The starting design is a 63-residue helical minibinder that rests its second and third helices against the MPN domain of the UPF0758 protein Mbur_0382 from Methanococcoides burtonii.

Target sequence: KIRSANDVYSLLYPRHRELKKEHLTALYLDTKNNIIKEEVISIGSLNANIVHPREVFKSALMESSASVILTHNHPSGDPAPSREDIAVTEKLVEGGKILGISVLDHVIIGDGRYVSLKEEGYI

Starting binder sequence: MTREELEALISREWRRHGISEPSPLMQRAIRSVRRSWREIPDEEKVEELVQEAFEIVMEVDAR

The two are predicted to dock like this:
Amino acid sequence: KIRSANDVYSLLYPRHRELKKEHLTALYLDTKNNIIKEEVISIGSLNANIVHPREVFKSALMESSASVILTHNHPSGDPAPSREDIAVTEKLVEGGKILGISVLDHVIIGDGRYVSLKEEGYI
Amino acid sequence: MTREELEALISREWRRHGISEPSPLMQRAIRSVRRSWREIPDEEKVEELVQEAFEIVMEVDAR
Repeated sequence: KIRSANDVYSLLYPRHRELKKEHLTALYLDTKNNIIKEEVISIGSLNANIVHPREVFKSALMESSASVILTHNHPSGDPAPSREDIAVTEKLVEGGKILGISVLDHVIIGDGRYVSLKEEGYI
Repeated sequence: MTREELEALISREWRRHGISEPSPLMQRAIRSVRRSWREIPDEEKVEELVQEAFEIVMEVDAR
């Protein structure tokens, strides 16, 4: 069960700490914030032209998800959001509003640290 | 965009996809569109997202 951005970080950091490329991952949640499915959406630098709402929300609808949490790692270890991280997030948040599947957060995983775009006010 | 323009967009997408009876999932998506469209100020973006929403729901329903 996911209750905070720290829960996302704690879950994924051990799996992702040695990755050499960015992996954008969607965590699909039920109404009680249990993870129903974890799916890698994109590998490589995030780009709003490559990451499309269809890829995220088709799976969300097929799994009957209430909400989605986005996460990705920065191989540099610095979790500060890039311009593209913000752009991808904005695009997916808008798609979620239209489809009724909330994007609750986007957690960027660095080395021993994370940034929550919800906590930073981007969501 | 006005509410009337939104309803026209929805009707146009309904007709474009040949929907005679919307599925429960499509009905839910349309309700969500009606609830949330004002949160997206760019009319062109609303049109794109509504079109995409119809396509996604139709694809999921086809399974």

The binder's second helix and the following loop meet the target around E94, K97, I98 and G100, where a target helix ends. Its third helix runs from there to another target helix, which carries R54, K58, L61 and M62. All structures and binding effects here are computed, not measured, and may be mistaken. Each round alters the template, meaning the best design so far.

## Round 1: S32N

What does S32N do in the binder's second helix? It is predicted to be harmless but no help, so the template stays. Serine hydrogen-bonds to the backbone of target K97, I98 and G100, whereas asparagine rests against target L99 and G100. The new packing may make up for the lost bonds.

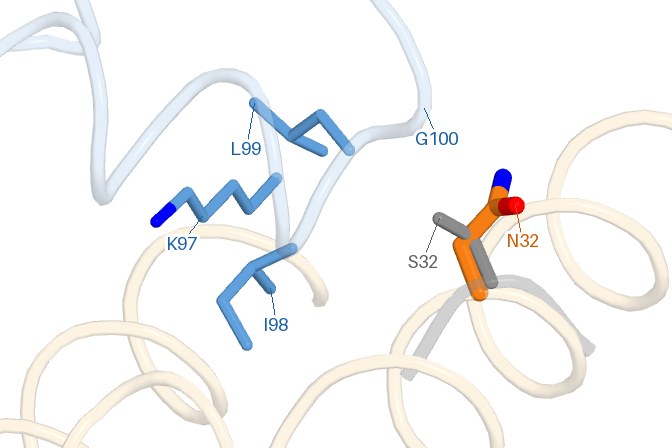
S32N, with the old side chain in gray, the new one in orange, and target K97, I98, L99 and G100 in blue. In every panel, a dashed line is a polar contact in that particular model; the text counts only contacts that most of the models share.

## Round 2: R63Q

How does R63Q, at the binder's C-terminus, fare? The variant is a better predicted binder and becomes the template. Arginine touches target M62 but holds its positive charge near target K58. Neutral glutamine keeps the M62 contact, so the gain probably comes from relieving repulsion.

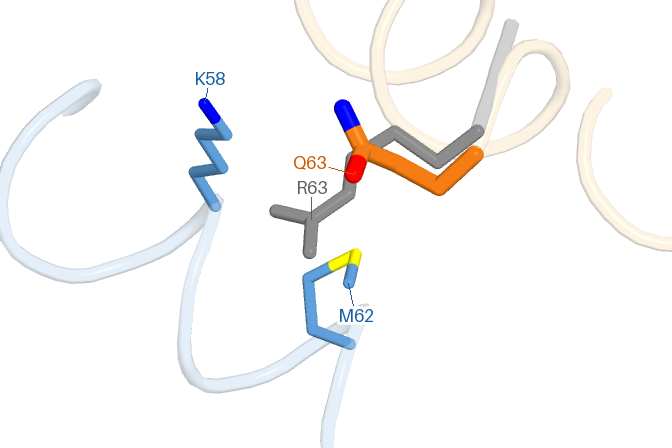
R63Q beside target K58 and M62.

## Round 3: S32F

What if S32F puts an aromatic ring on the second helix? By the model, the design is about as likely to bind, and serine stays. Phenylalanine trades serine's hydrogen bonds for contact with target L99 and G100, while binder R28 gains a hydrogen bond to the L99 backbone. This position appears to accept quite different side chains.

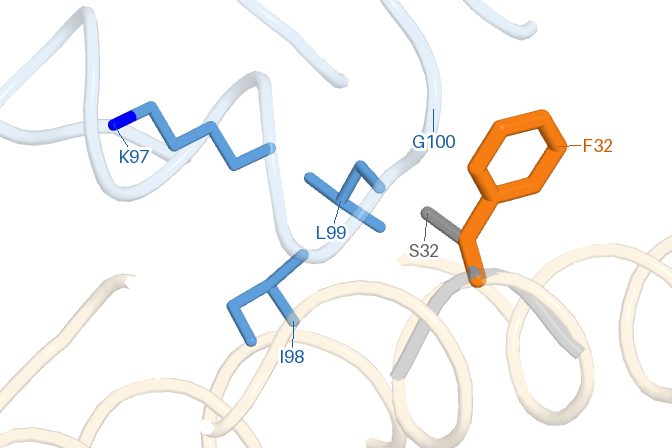
S32F with target K97, I98, L99 and G100.

## Round 4: L25Y

What comes of L25Y, early in the second helix? The substitution is computed to be unfavorable and is dropped. Leucine only grazes target L61, while tyrosine lies against it and hydrogen-bonds to its backbone. Binder V33 also gains contact with target I98. These added contacts do not explain the decline.

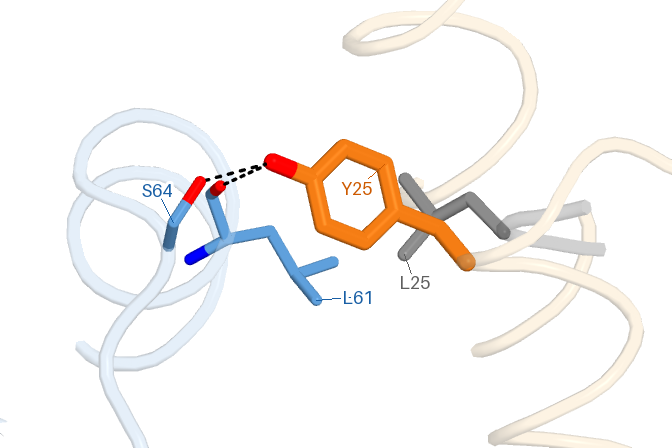
L25Y near target L61 and S64.

## Round 5: V33I and E47V

How do V33I in the second helix and E47V in the third act together? The design is expected to be a much stronger binder, and both enter the template. Valine at 33 scarcely reaches target I98, but isoleucine, one carbon larger, settles against it. Binder position 47 makes no lasting target contact before or after. Closer hydrophobic packing is a plausible cause, though neither substitution is tested alone and neither can take the credit.

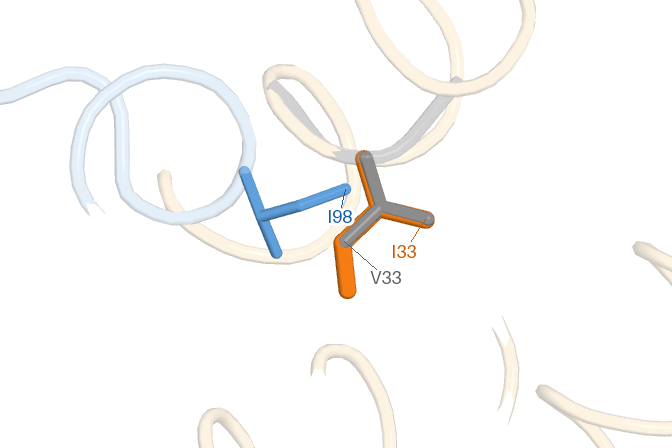
V33I next to target I98.

## Round 6: E52P

What happens with E52P, within the third helix? It is predicted to be very harmful and is set aside. Glutamate hydrogen-bonds to the backbone of target R54, while proline has no stable contact. Binder S36 also loses its packing against target K97, as does binder I40 against target E94. Proline lacks the amide hydrogen that a helix uses, so it may distort the helix and shift the wider interface.

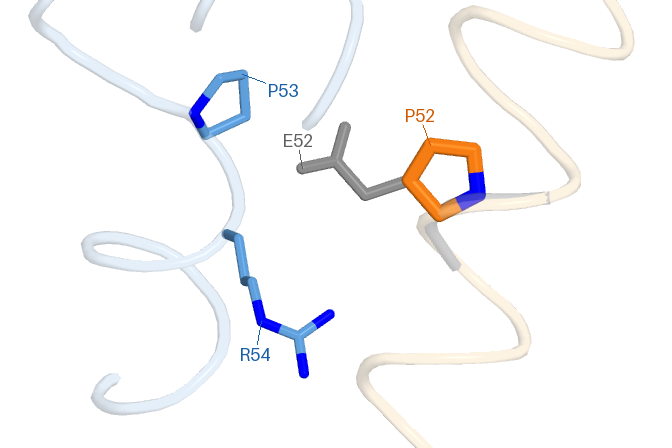
E52P with target P53 and R54.

## Round 7: S36G

Does S36G, in the second helix, change the prediction? It is computed to be about neutral, and the template stands. Serine touches target K97 and bonds to its backbone, whereas glycine only brushes K97 and I98. Binder S32 exchanges its hydrogen bonds for contact with target L99, and the backbones of binder I33 and target I98 form a hydrogen bond. This rearrangement may offset the losses.

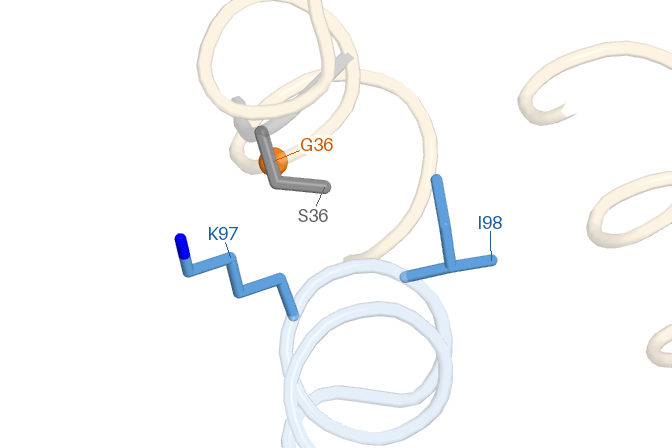
S36G beside target K97 and I98.

## Round 8: V60Q

How does the design respond to V60Q, late in the third helix? It is far less likely to bind, by the model, so valine stays. Valine nestles against the hydrophobic target residues L61 and M62. With glutamine, the binder cannot be placed reliably, leaving no new contacts to interpret. A longer, polar side chain probably suits this greasy patch poorly.

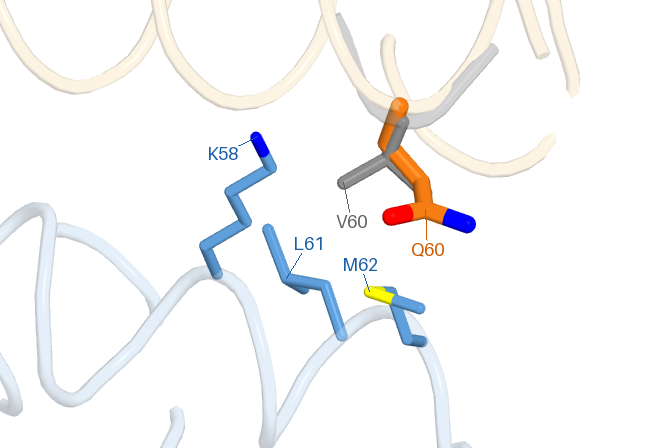
V60Q with target K58, L61 and M62.

## Round 9: I40Y

What does I40Y do in the loop between the second and third helices? It yields a much poorer predicted binder and is not kept. Isoleucine lies against target E94 and I98. Tyrosine keeps E94 and bonds to its backbone, but loses I98. Binder S36 no longer presses on target K97, and binder E52 loses its bond to target R54. The large ring may fit badly enough to displace other parts of the binder.

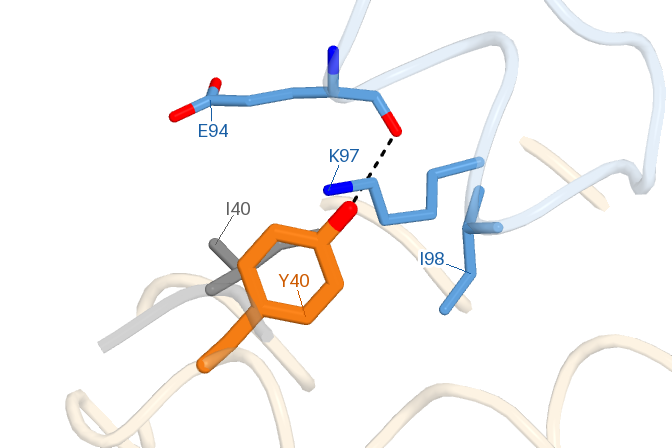
I40Y among target E94, K97 and I98.

## Round 10: I40V

And I40V, at the same loop position? This substitution is predicted to be harmful, and isoleucine remains. Valine still touches target E94 and I98, and binder L49 gains contact with target G95, so the contacts offer no clear explanation. The smaller side chain may simply fill the space less well.

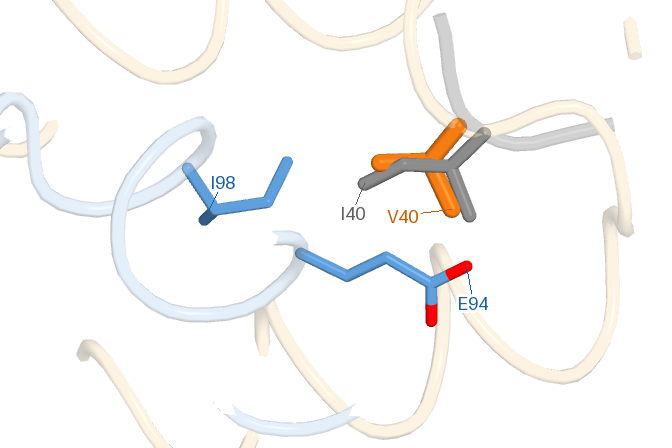
I40V with target E94 and I98.

## Round 11: E39K

What follows when E39K reverses a charge at the end of the second helix? The variant is expected to be a weaker binder and is dropped. Both side chains lean on target K97, but only glutamate forms a salt bridge with it. Replacing that attraction with a like charge probably costs more than binder K45 recovers through added packing against target E94.

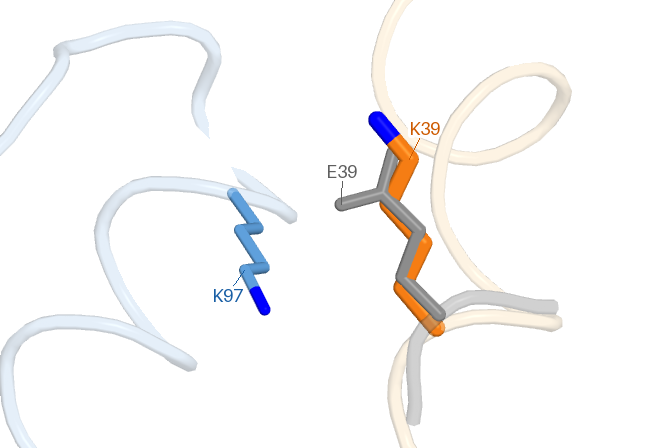
E39K next to target K97.

## Round 12: G18S and S32N

How does G18S, in the loop after the first helix, combine with S32N? The pair is computed to be unfavorable, and neither is kept. Asparagine again replaces serine's hydrogen bonds with packing against target L99 and G100, while binder position 18 has no regular target contact in either form. S32N alone makes little difference on the starting design, so suspicion falls on G18S, perhaps because the loop needs glycine's flexibility. The template has changed since then, however, so the cause is uncertain.

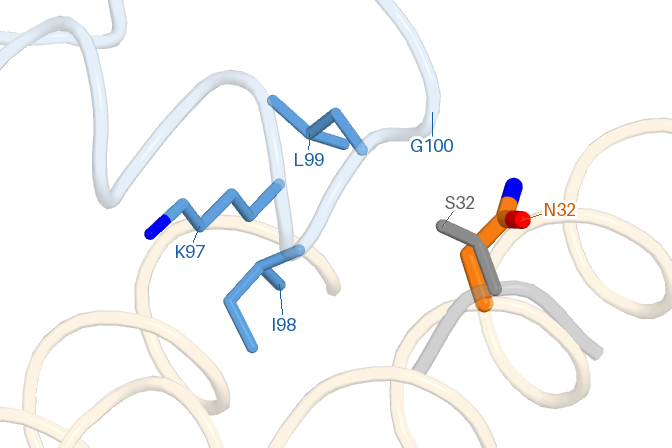
S32N alongside target K97, I98, L99 and G100.

## Round 13: A29L

What is the effect of A29L in the second helix? It is predicted to be helpful and joins the template. Alanine hardly reaches target I98, whereas leucine covers both I98 and L99. Binder V50 also comes into contact with I98, although binder I33 loses its own. The larger side chain likely buries this hydrophobic part of the target more fully.

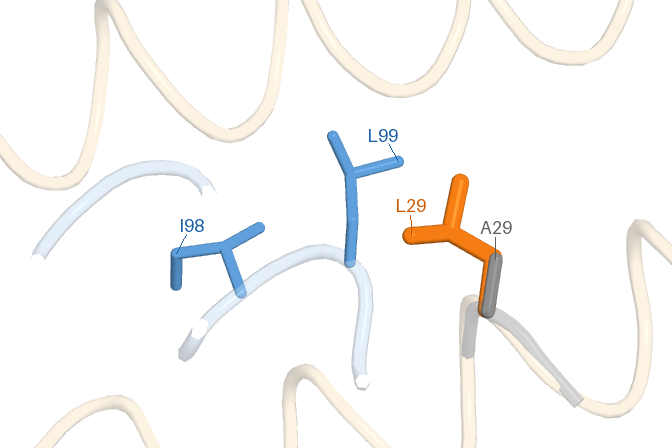
A29L with target I98 and L99.

## Round 14: K45N and E59L

What if K45N and E59L remove two charges from the third helix? The design is an equally good predicted binder, near enough, and the template is unchanged. At binder position 45, a salt bridge to target E94 becomes a hydrogen bond. At 59, leucine gives up the salt bridges to target R54 and K58 and finds no lasting partner. Binder L49 and I56 gain contact with target G95 and F57, respectively. Either this compensates or those salt bridges contribute little.

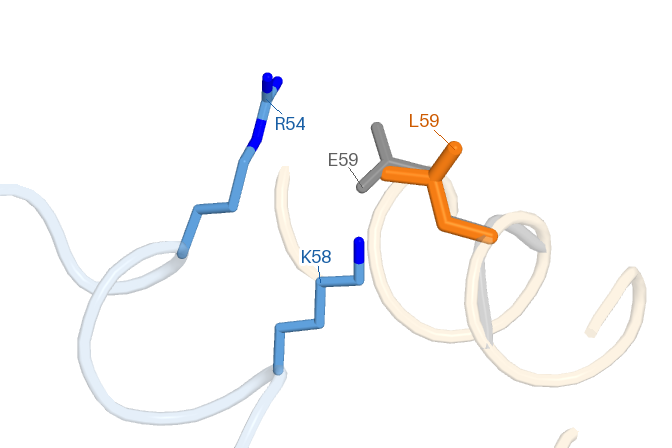
E59L near target R54 and K58.

## Round 15: S11D

How does S11D, in the first helix, turn out? It is computed to be neither favorable nor unfavorable and is not carried forward. Neither serine nor aspartate holds a contact with the target, which probably explains why the added charge matters so little.

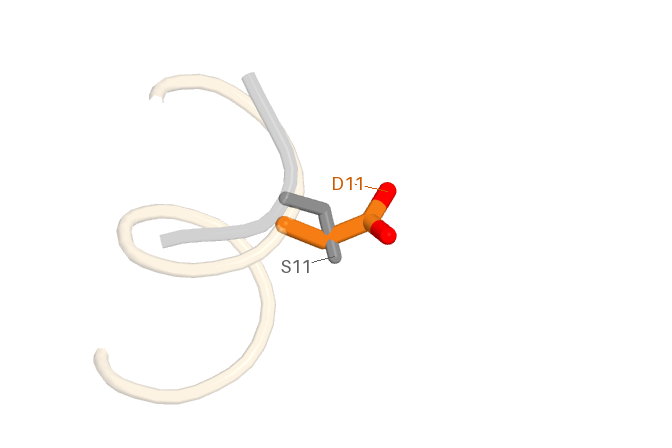
S11D, with no target residue close enough to be drawn.

## Round 16: I40Q

What does I40Q do to the loop before the third helix? By the model, the design is less likely to bind, so isoleucine is retained. Where isoleucine fits against target E94 and I98, glutamine only skims them and K97. Binder S36 and V50 lose their packing with target K97 and I98, respectively, and binder E52 loses its bond to target R54. Taken with tyrosine and valine, this suggests that both shape and hydrophobicity matter here.

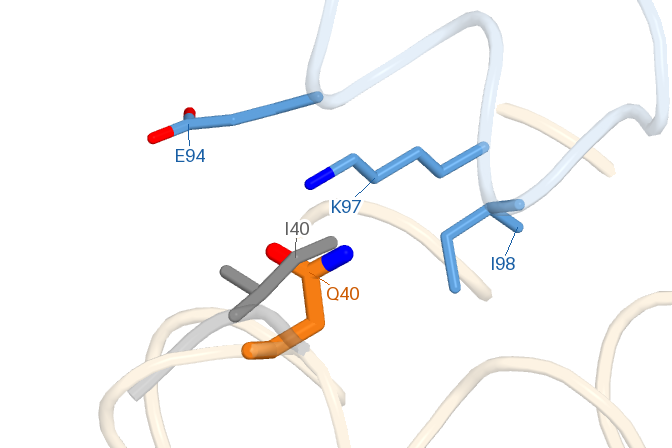
I40Q with target E94, K97 and I98.

## Round 17: E52D

What results when E52D shortens an acidic side chain in the third helix? The substitution is predicted to be harmless, with no gain, and glutamate stays. Aspartate gives up both the contact with target P53 and the bond to the target R54 backbone. These seem dispensable, which supports the idea that proline's penalty comes from its effect on the helix.

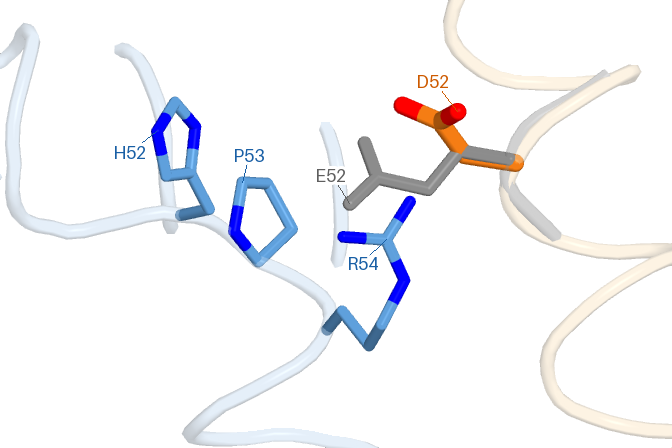
E52D beside target H52, P53 and R54.

## Round 18: E52Y

How does E52Y compare at that position? The design is expected to be a far weaker binder, and the template holds. Tyrosine keeps glutamate's contacts and adds packing against target R54, while binder I56 reaches target F57. Elsewhere, binder L29 loses target I98, and target K97 loses both its packing with binder S36 and its salt bridge with binder E39. Accommodating the ring may pull the second helix out of place.

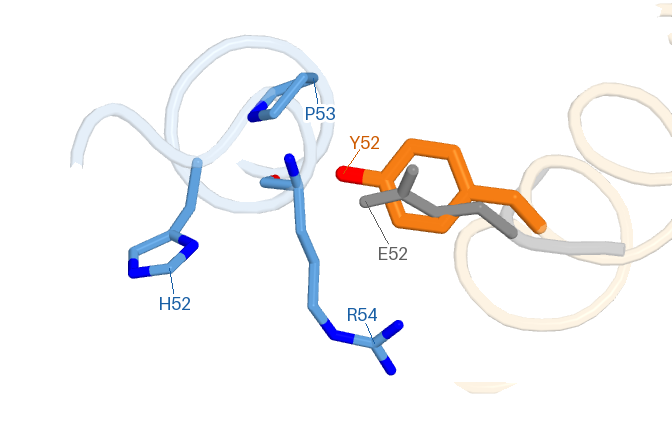
E52Y beside target H52, P53 and R54.

## What this target wants from a binder

The best design overall is the template from round 13, carrying A29L, V33I, E47V and R63Q. It is a far better predicted binder than the start, and its interface is modelled with confidence.

Final binder sequence: MTREELEALISREWRRHGISEPSPLMQRLIRSIRRSWREIPDEEKVVELVQEAFEIVMEVDAQ

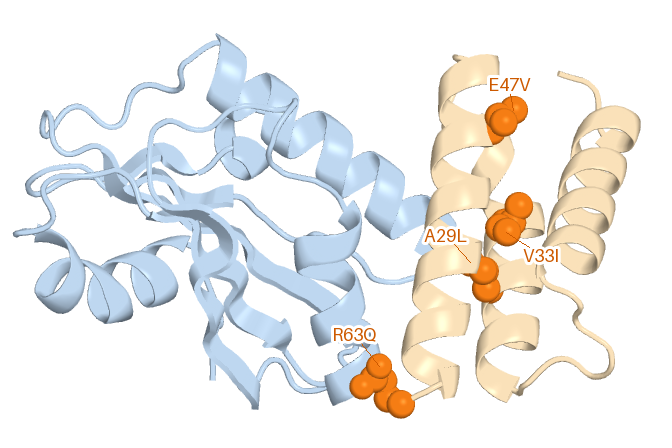
The final complex, with the target in pale blue, the binder in pale orange, and the side chains that differ from the start as orange spheres.

The predictions favor well-fitted hydrophobic side chains on two target patches. Around target I98 and L99, they prefer leucine at binder position 29 and isoleucine at 40, with binder L49, V50 and A53 completing the cover. Binder I33 and V47 are supported only as a pair. At target L61 and M62, they strongly prefer valine to glutamine at binder position 60.

Near the target's lysines, the predictions favor an acid at binder position 39, facing K97, and a neutral residue at 63, near K58. The salt bridges of binder K45 and E59 appear replaceable when changed together, as do the hydrogen bonds of binder S32, S36 and E52 when changed singly.

On the binder, the predictions argue against proline or tyrosine at 52, tyrosine at 25, G18S combined with S32N, and positive charges at 39 or 63. They also disfavor a bulkier, smaller or polar replacement for I40. A new local contact is a poor guide on its own, since every tyrosine tried adds one and still lowers predicted binding.